# A nanobody against a Panagrolaimus BTB domain-containing protein

The target, a BTB domain-containing protein from Panagrolaimus: MGSGMKEAVENRIYIDDFTFEAVKLVIEYLYERNIRNKINEENAYELLHFADKYDVRGLKHVLQDVLMQKITVPNVCMFANMSITSNAHELRECCICFLLKCVGKSVIADVQALDDEISCEVGRRSLL

The starting nanobody, numbered sequentially like the target: EVQLVESGGGLVQAGGSLRLSCVASGITFNTDLMAWYRQPPGNERDWVATILGRLTLYADSVKGRFTVSRDNAKNTLYLQMNSLEPEDTATYYCWDQINNIWGQGTLVTVSS

Predicted structure:
């Protein structure tokens, strides 16, 4: 068994100040690939940050796929802000489109905390 | 189908350098994790180096001497081996984690 590699990956992620929960999920992604049901609002930010920091494109894509399917009125501003900080472009587009559909139809939770880039883009597209 | 072909092995004197290549063909070279392993004569296959996106990791025995890198445009994984020692003599294998495939290996012999 090539355990030296698995241990080296695990130790490096801890050294870079990621939590035990994130390390476990990254390892599981790398060796088993079945983490979709384990991605949630509590771990999403840290996992996206890891994927962006190390340019782990497959993980970033899986995270975005899952999060785009979980967008709700209560969470869209949080997901939109994550998409900016972690350069998650697919998620960002999906959040912007979701926000545009909500204009005049839904009260958006925490809209005052929405990243300025997203607010400006929603404003710009609403004039079109 | 994905295939991996290693090259660049050969006979080299201790202290010398070699650069190994692993060319991937078939499905695009977007695998997040690839690695180099080596199998010394009569021994088990040992982990050498891993690349995960931009993160590189090395076995203690090769740190500071070996460098793993990749060129996505050429679908090629590299292992630059410097300051080679006789203990580095082995068949070196490239591994693609997502497809769980190995190349056929390239032999490196380091003479004293």
């Amino acid at each position: 068994m090539g355990s030296g590699m698995k241990e080296a990956v695990e130790n490096r992620i801890y050294i870079d100040d990621f939590t035990f929960e994130a390390v476990k999920l990254v390892i599981e992604y790398l060796y088993e690939r079945n983490i979709r049901n384990k991605i949630n609002e509590e771990n999403a930010y840290e996992l996206l940050h890891f994927a962006d920091k190390y340019d782990v494109r497959g993980l970033k894509h899986v995270l975005q796929d899952v999060l785009m399917q979980k967008i709700t009125v209560p969470n869209v501003c949080m997901f939109a802000n994550m998409s900016i900080t972690s350069n998650a472009h697919e998620l960002r587009e999906c959040c912007i489109c979701f926000l545009l559909k909500c204009v005049g139809k839904s009260v958006i939770a925490d809209v005052q905390a929405l990243d300025d880039e997203i607010s400006c883009e929603v404003g710009r597209r609403s004039l079109l | 189908e994905v295939q991996l072909v290693e090259s660049g092995g050969g006979l080299v004197q201790a202290g010398g350098s070699l650069r190994l290549s692993c060319v991937a063909s078939g499905i695009t070279f977007n695998t997040d994790l690839m690695a180099w392993y080596r199998q010394p004569p009569g021994n088990e296959r040992d982990w050498v180096a891993t690349i995960l996106g931009r993160l590189t990791l090395y076995a203690d025995s090769v740190k500071g001497r070996f460098t793993v890198s990749r060129d996505n445009a050429k679908n090629t994984l590299y292992l630059q081996m410097n300051s080679l020692e006789p203990e580095d003599t082995a068949t070196y294998y490239c591994w693609d984690q997502i497809n769980n495939i190995w190349g056929q290996g390239t032999l490196v012999t380091v003479s004293s």

All structures and binding effects here are model predictions, and experiments might show something different.

## CDR2 and its neighbors

Suppose the binder has isoleucine in place of Leu57, which rests against the target's Ala8. Is it predicted to become a poorer binder?

No, a better one, and it becomes the running best. The binder shifts, Ile57 meets the target's Arg12 and Ile13, and binder Gln97 gains a hydrogen bond to target Tyr31. Branching nearer the backbone may suit this helical surface.

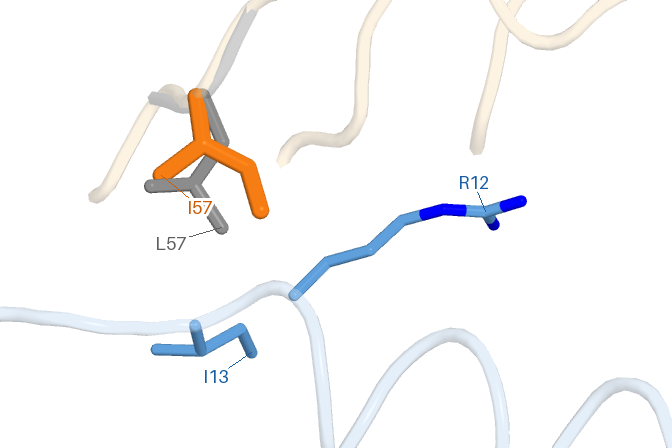
Isoleucine in place of Leu57 by target Arg12 and Ile13, with the old binder laid onto the new pose (old side chain gray, new orange, target blue). Dashes in these pictures mark polar contacts in a single prediction; a bond that most other predictions lack is treated as absent in the text.

What is the verdict on serine in place of Asp32, phenylalanine in place of both Leu33 and Leu52, and valine in place of Ile57? Asp32 touches the target's Leu30, Leu33 grazes that area, Leu52 lies against target Ile27, Leu30 and Phe50, and Ile57 against Arg12 and Ile13.

A large predicted hindrance, with no reliable placement on the target. Two rings may crowd the hydrophobic patch, though four simultaneous replacements obscure the cause.

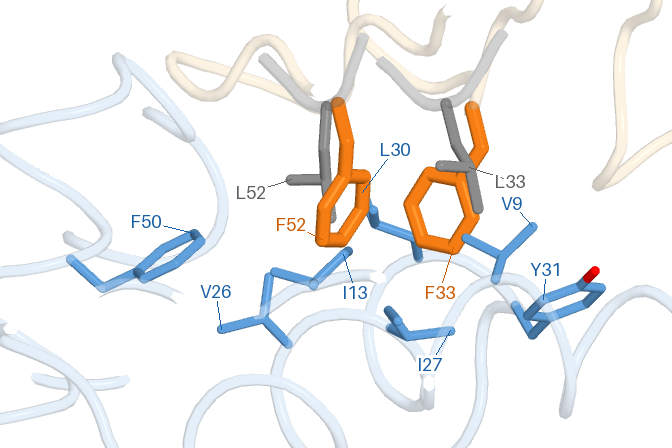
Phenylalanines at 33 and 52, overlaid on the earlier pose near target Leu30 and Phe50.

Does a variant with alanine in place of Asp32 and tyrosine in place of Leu52, both of which touch the target's Leu30, hold on more tightly?

Seemingly not; its predicted grip loosens greatly, and its position is uncertain. Again an aromatic at 52 accompanies the loss of Asp32, so either could be responsible.

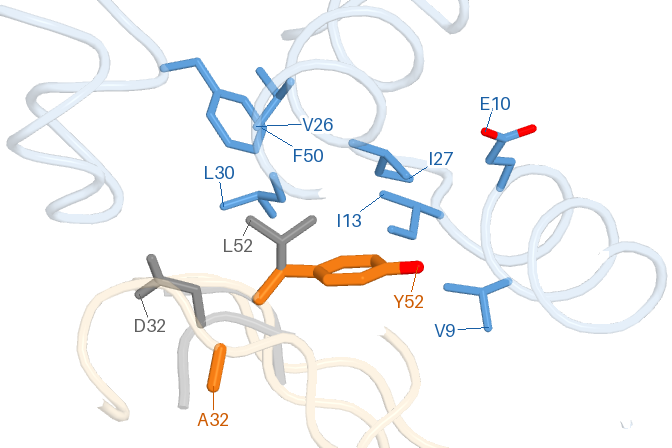
Ala32 and Tyr52, overlaid on the earlier pose near target Ile27, Leu30 and Phe50.

Suppose there is isoleucine in place of Leu52, on that same patch, and arginine in place of Gln97, which touches the target's Val9 and hydrogen-bonds to its Tyr31. Does predicted binding suffer?

No, it improves, and both replacements join the running best. In a shifted pose, Ile52 contacts target Val9, Leu30 and Val56, while Arg97 lies along Tyr31 and hydrogen-bonds to its backbone. Binder Asp32 gains a hydrogen bond to target Tyr29 and a salt bridge to Arg33. These polar links may help, but neither replacement can be credited alone.

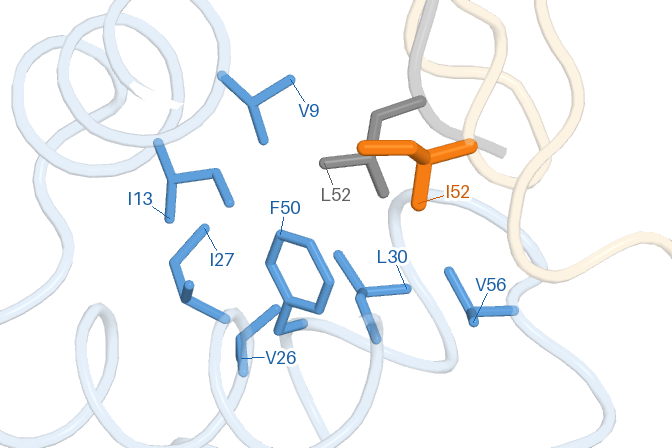
Isoleucine in place of Leu52 among target Val9, Leu30 and Val56.

## Around CDR1 and CDR2

Do phenylalanine in place of Leu33 and aspartate in place of Gly53 help or hinder? Leu33 sits against the target's Leu30 and Tyr31, and Gly53 skims its Tyr54, Asp55 and Val56.

They are predicted to hinder badly, leaving no dependable pose. Both add bulk, and the new aspartate could repel target Asp55.

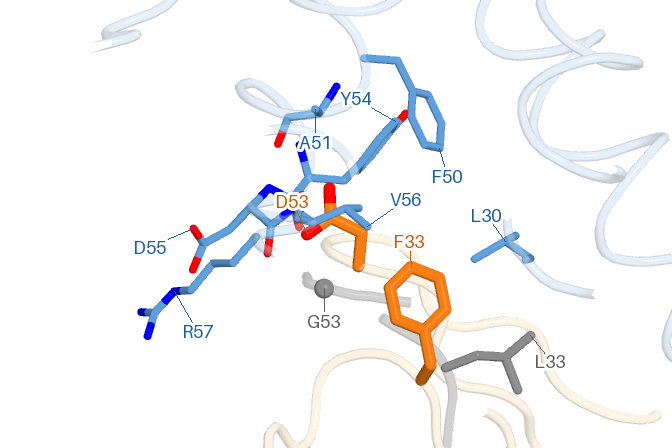
Phe33 and Asp53, overlaid on the earlier pose near target Leu30 and Asp55.

Is the hold tighter with isoleucine in place of Ala35, which grazes the target's Met5, and leucine in place of Ile57, which covers its Ala8, Val9 and Arg12?

Seemingly not; the modelled hold is far weaker. Ile35 presses on target Met5 and Leu57 reaches Val9, Arg12 and Ile13, but the binder loses Asp32's salt bridge and Ile52's contact with target Val56. Leucine's return may contribute, as the first round suggests.

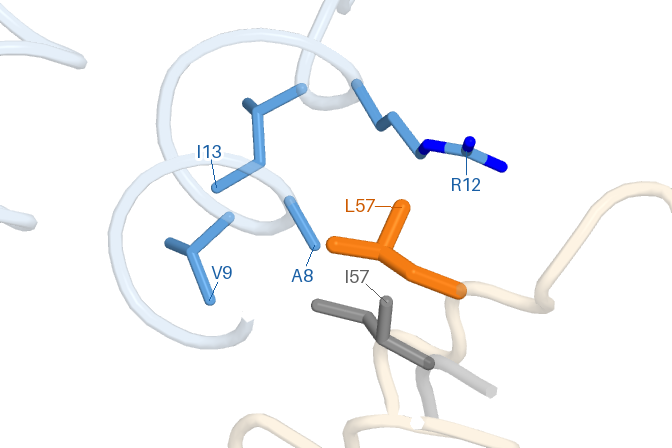
Leucine in place of Ile57 beside target Val9, Arg12 and Ile13.

Suppose the binder carries asparagine in place of both Thr31 and Asp32, glycine in place of Leu33, and threonine in place of Gly53. Thr31 brushes the target's Arg57, Asp32 bonds to its Tyr29, Arg33 and Gly58, and Leu33 and Gly53 sit as before. Is the binder poorer?

Yes, much poorer in prediction, with no clear pose. Lost charge, lost hydrophobic contact and crowding at 53 are all plausible causes.

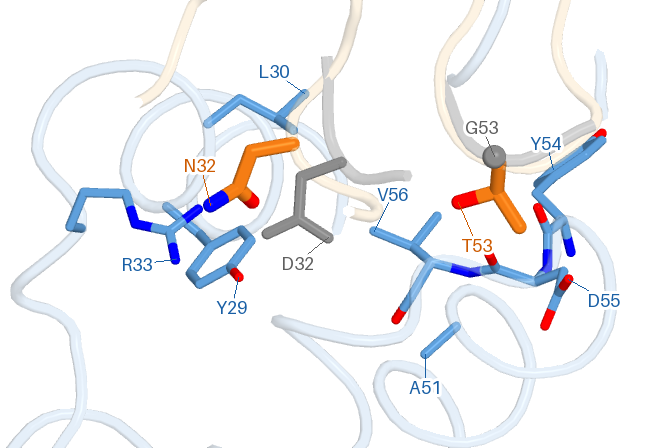
Asn32 and Thr53, overlaid on the earlier pose near target Tyr29, Arg33 and Asp55.

## CDR2 and CDR3

What is the verdict on methionine in place of Leu55, which touches the target's Arg12 and Tyr54, together with tyrosine in place of Arg97, the partner of target Tyr31?

A major predicted hindrance, and the binder cannot be placed reliably. Tyrosine may be unable to reproduce arginine's backbone hydrogen bond, though methionine could also matter.

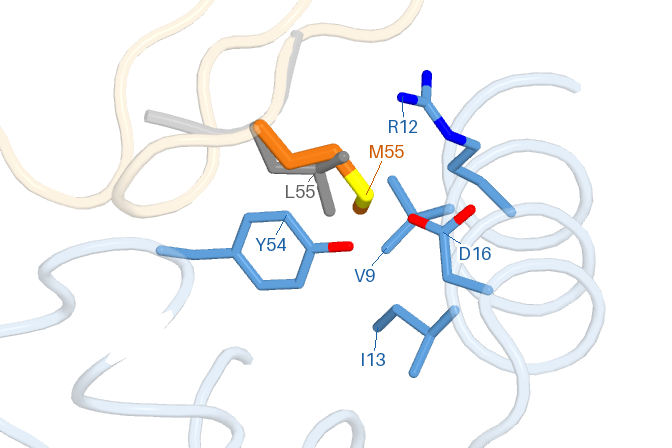
Met55, overlaid on the earlier pose near target Arg12 and Tyr54.

Does the binder grip harder with histidine in place of Arg54, valine in place of Leu55, phenylalanine in place of Trp95 and aspartate in place of Arg97? Arg54 pairs backbones with the target's Tyr54 and touches its Asp55, Trp95 covers its Met5, and the other two sit as before.

Seemingly not; predicted binding falls sharply and no convincing pose emerges. Removing two positive charges near the target's acidic Asp55 and Glu32 may contribute.

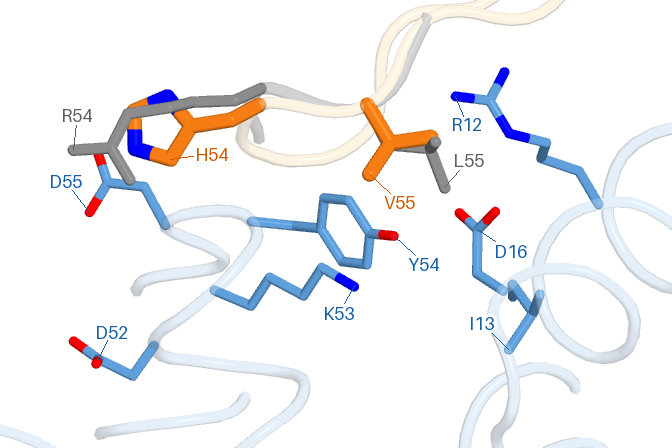
His54 and Val55, overlaid on the earlier pose near target Arg12, Tyr54 and Asp55.

Suppose the only replacement is isoleucine in place of Leu55, against the target's Arg12 and Tyr54. Is this a poorer binder?

Yes, it is predicted to be far poorer, without a trustworthy pose. The contacts do not explain so large an effect from so similar a side chain.

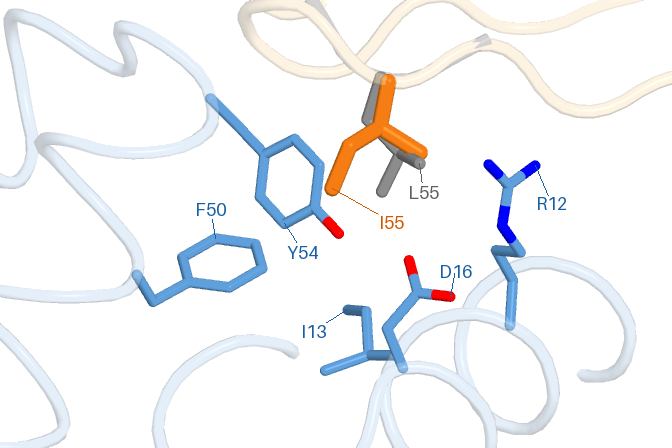
Ile55, overlaid on the earlier pose near target Arg12 and Tyr54.

Is valine in place of Trp95, which covers the target's Met5, a help, a hindrance or neither?

A severe hindrance, as modelled. Val95 makes no lasting contact, the binder shifts, and its Asp32 loses target Tyr29 and Arg33. The broad ring probably steadies the binder over a residue that valine cannot reach.

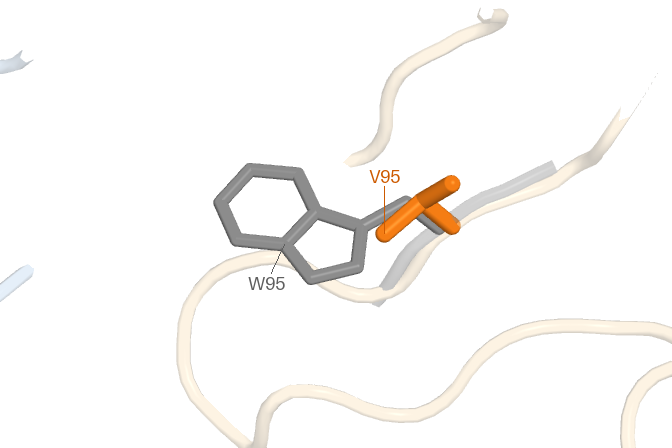
Valine in place of Trp95, with the old binder laid onto the new pose and no target residue near enough to draw.

## Across the three loops

Does serine in place of Leu33, which rests on the target's Leu30 and Tyr31, tighten the hold?

Seemingly not; the computed hold slackens greatly. Ser33 keeps only target Leu30, the pose moves, and binder Asp32 loses its salt bridge. A small polar group probably covers this hydrophobic surface poorly.

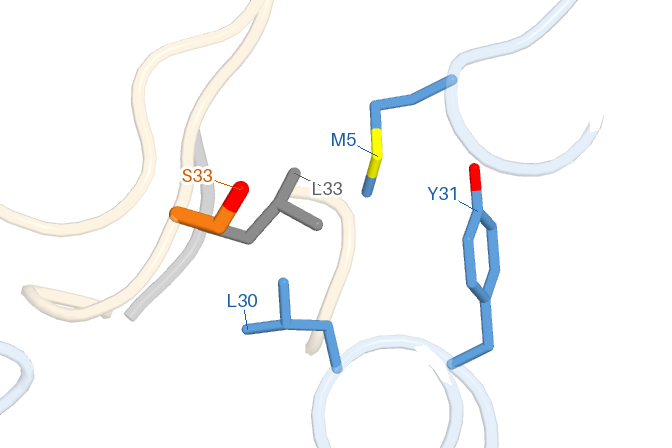
Serine in place of Leu33 near target Met5, Leu30 and Tyr31.

Suppose there is arginine in place of Gly53, which skims the target's Tyr54, Asp55 and Val56. Does the binder get worse?

Yes, much worse by prediction, with no settled pose. Since aspartate and threonine also appear in weakened variants, limited room or a need for glycine's flexibility seems likelier than a charge effect.

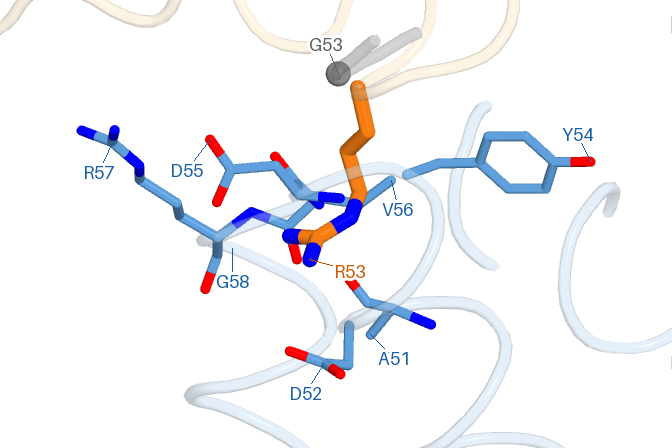
Arg53, overlaid on the earlier pose near target Tyr54, Asp55 and Val56.

How about proline in place of Asp32, arginine in place of Gly53, tyrosine in place of Arg54 and leucine in place of Ile98? Asp32 and Ile98 contact the target's Arg33, while Gly53 and Arg54 lie along its Tyr54 and Asp55.

A large predicted hindrance, with the placement unresolved. Arg53 is damaging by itself, so this round says little about the others.

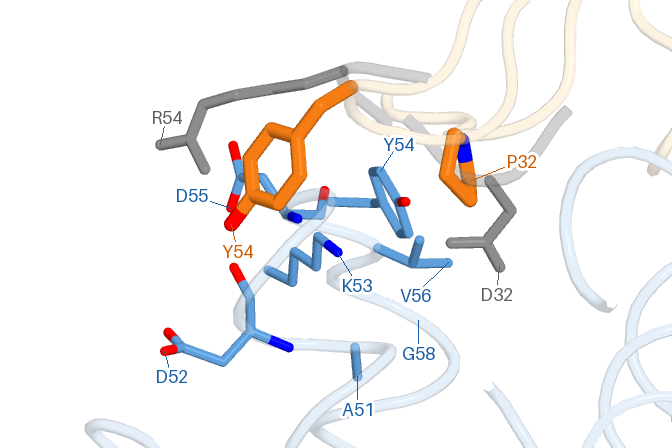
Pro32 and Tyr54 of the binder, overlaid on the earlier pose near target Asp55, Val56 and Gly58.

Is the grip firmer with glycine in place of Leu33, against the target's Leu30 and Tyr31, and leucine in place of Ile57, against its Ala8, Val9 and Arg12?

Seemingly not; the predicted grip is far looser. The binder moves, Gly33 only grazes target Leu30, Leu57 touches just Ile13, and binder Trp47 leaves target Met5 and Ala8. Both replacements probably weaken hydrophobic packing.

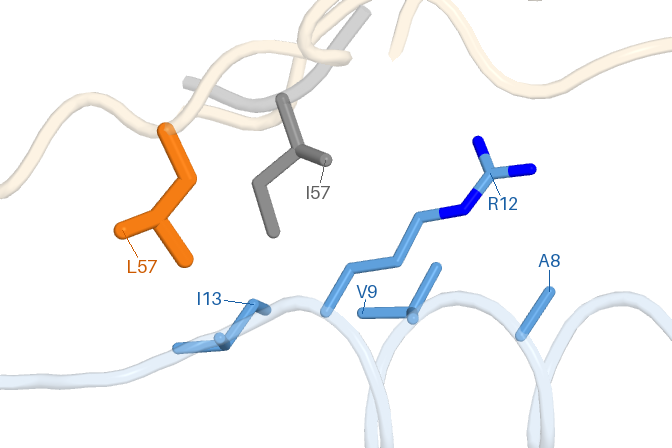
Leucine in place of Ile57 near target Ala8, Val9, Arg12 and Ile13.

Suppose the binder has isoleucine in place of both Thr31, which brushes the target's Arg57, and Arg97, which bonds to its Tyr31 backbone. Is it a poorer binder?

Yes, far poorer as computed, and no credible pose appears. Isoleucine's side chain cannot donate a hydrogen bond, a possible cause, although position 31 changes too.

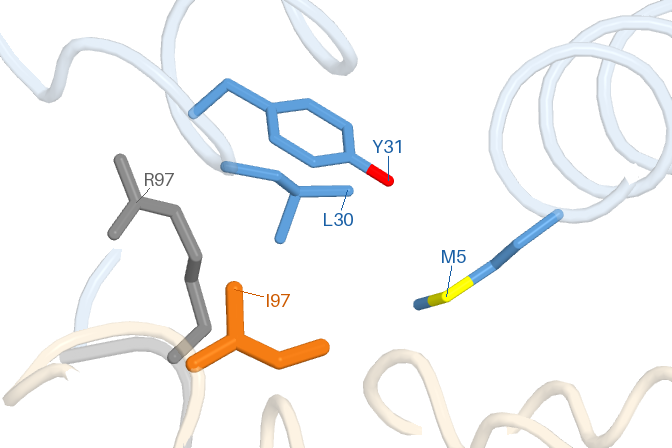
Ile97, overlaid on the earlier pose near target Leu30 and Tyr31.

What is the verdict on tyrosine in place of Phe29, serine in place of Thr31, isoleucine in place of Leu55 and arginine in place of Ile98? Phe29 has no lasting contact, Thr31 brushes the target's Arg57, Leu55 touches its Arg12 and Tyr54, and Ile98 its Arg33.

A predicted help, and all four enter the running best. Arg98 forms a salt bridge with target Glu32 and a hydrogen bond with target Tyr29, although binder Asp32 loses its own salt bridge. Ile55 keeps leucine's partners, and binder Tyr29 and Ser31 make no steady contact. Arg98 is a plausible source of the gain, but is never tested alone. Ile55, damaging by itself, evidently depends on context.

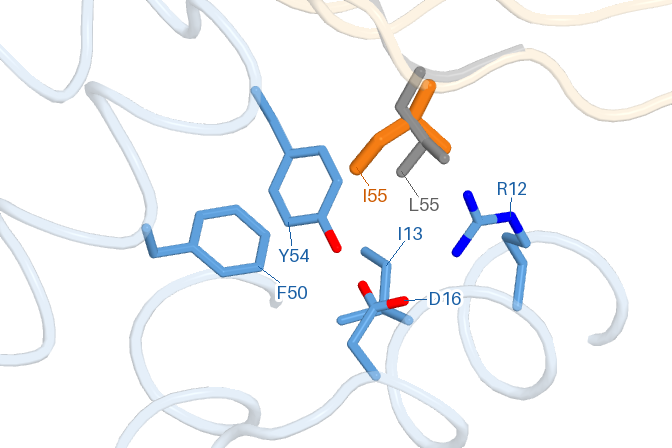
Isoleucine in place of Leu55 beside target Arg12 and Tyr54.

## The whole interface

The best design overall carries Tyr29, Ser31, Ile52, Ile55, Ile57, Arg97 and Arg98. It is predicted to bind far better than the starting nanobody, with a confidently modelled interface.

Its sequence: EVQLVESGGGLVQAGGSLRLSCVASGITYNSDLMAWYRQPPGNERDWVATIIGRITIYADSVKGRFTVSRDNAKNTLYLQMNSLEPEDTATYYCWDRRNNIWGQGTLVTVSS

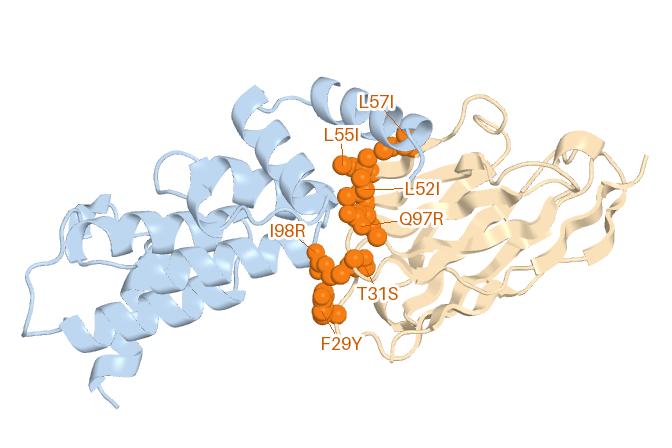
The final complex, with the target pale blue, the binder pale orange and side chains that differ from the start as orange spheres.

The predictions favor a hydrophobic center built from binder Ile52 against target Val9, Leu30 and Val56, and Ile57 against Ala8, Val9 and Arg12. Binder Leu33, Trp47 and Trp95 gather around target Met5. Position 55 takes leucine or, in the right company, isoleucine against target Arg12 and Tyr54.

At the edges, they favor charged side chains that form hydrogen bonds. Binder Asp32 engages target Tyr29 and the backbone from Arg57 to Leu59, Arg54 follows the backbone from Asp52 to Tyr54, and Arg97 and Arg98 address target Tyr29, Tyr31 and Glu32.

The clearest things to avoid are shrinking the binder's Leu33 or Trp95 and adding bulk at Gly53. Aromatics at 33 or 52 and replacements of Asp32, Arg54 or Arg97 also look unfavorable, though that evidence comes only from combined changes.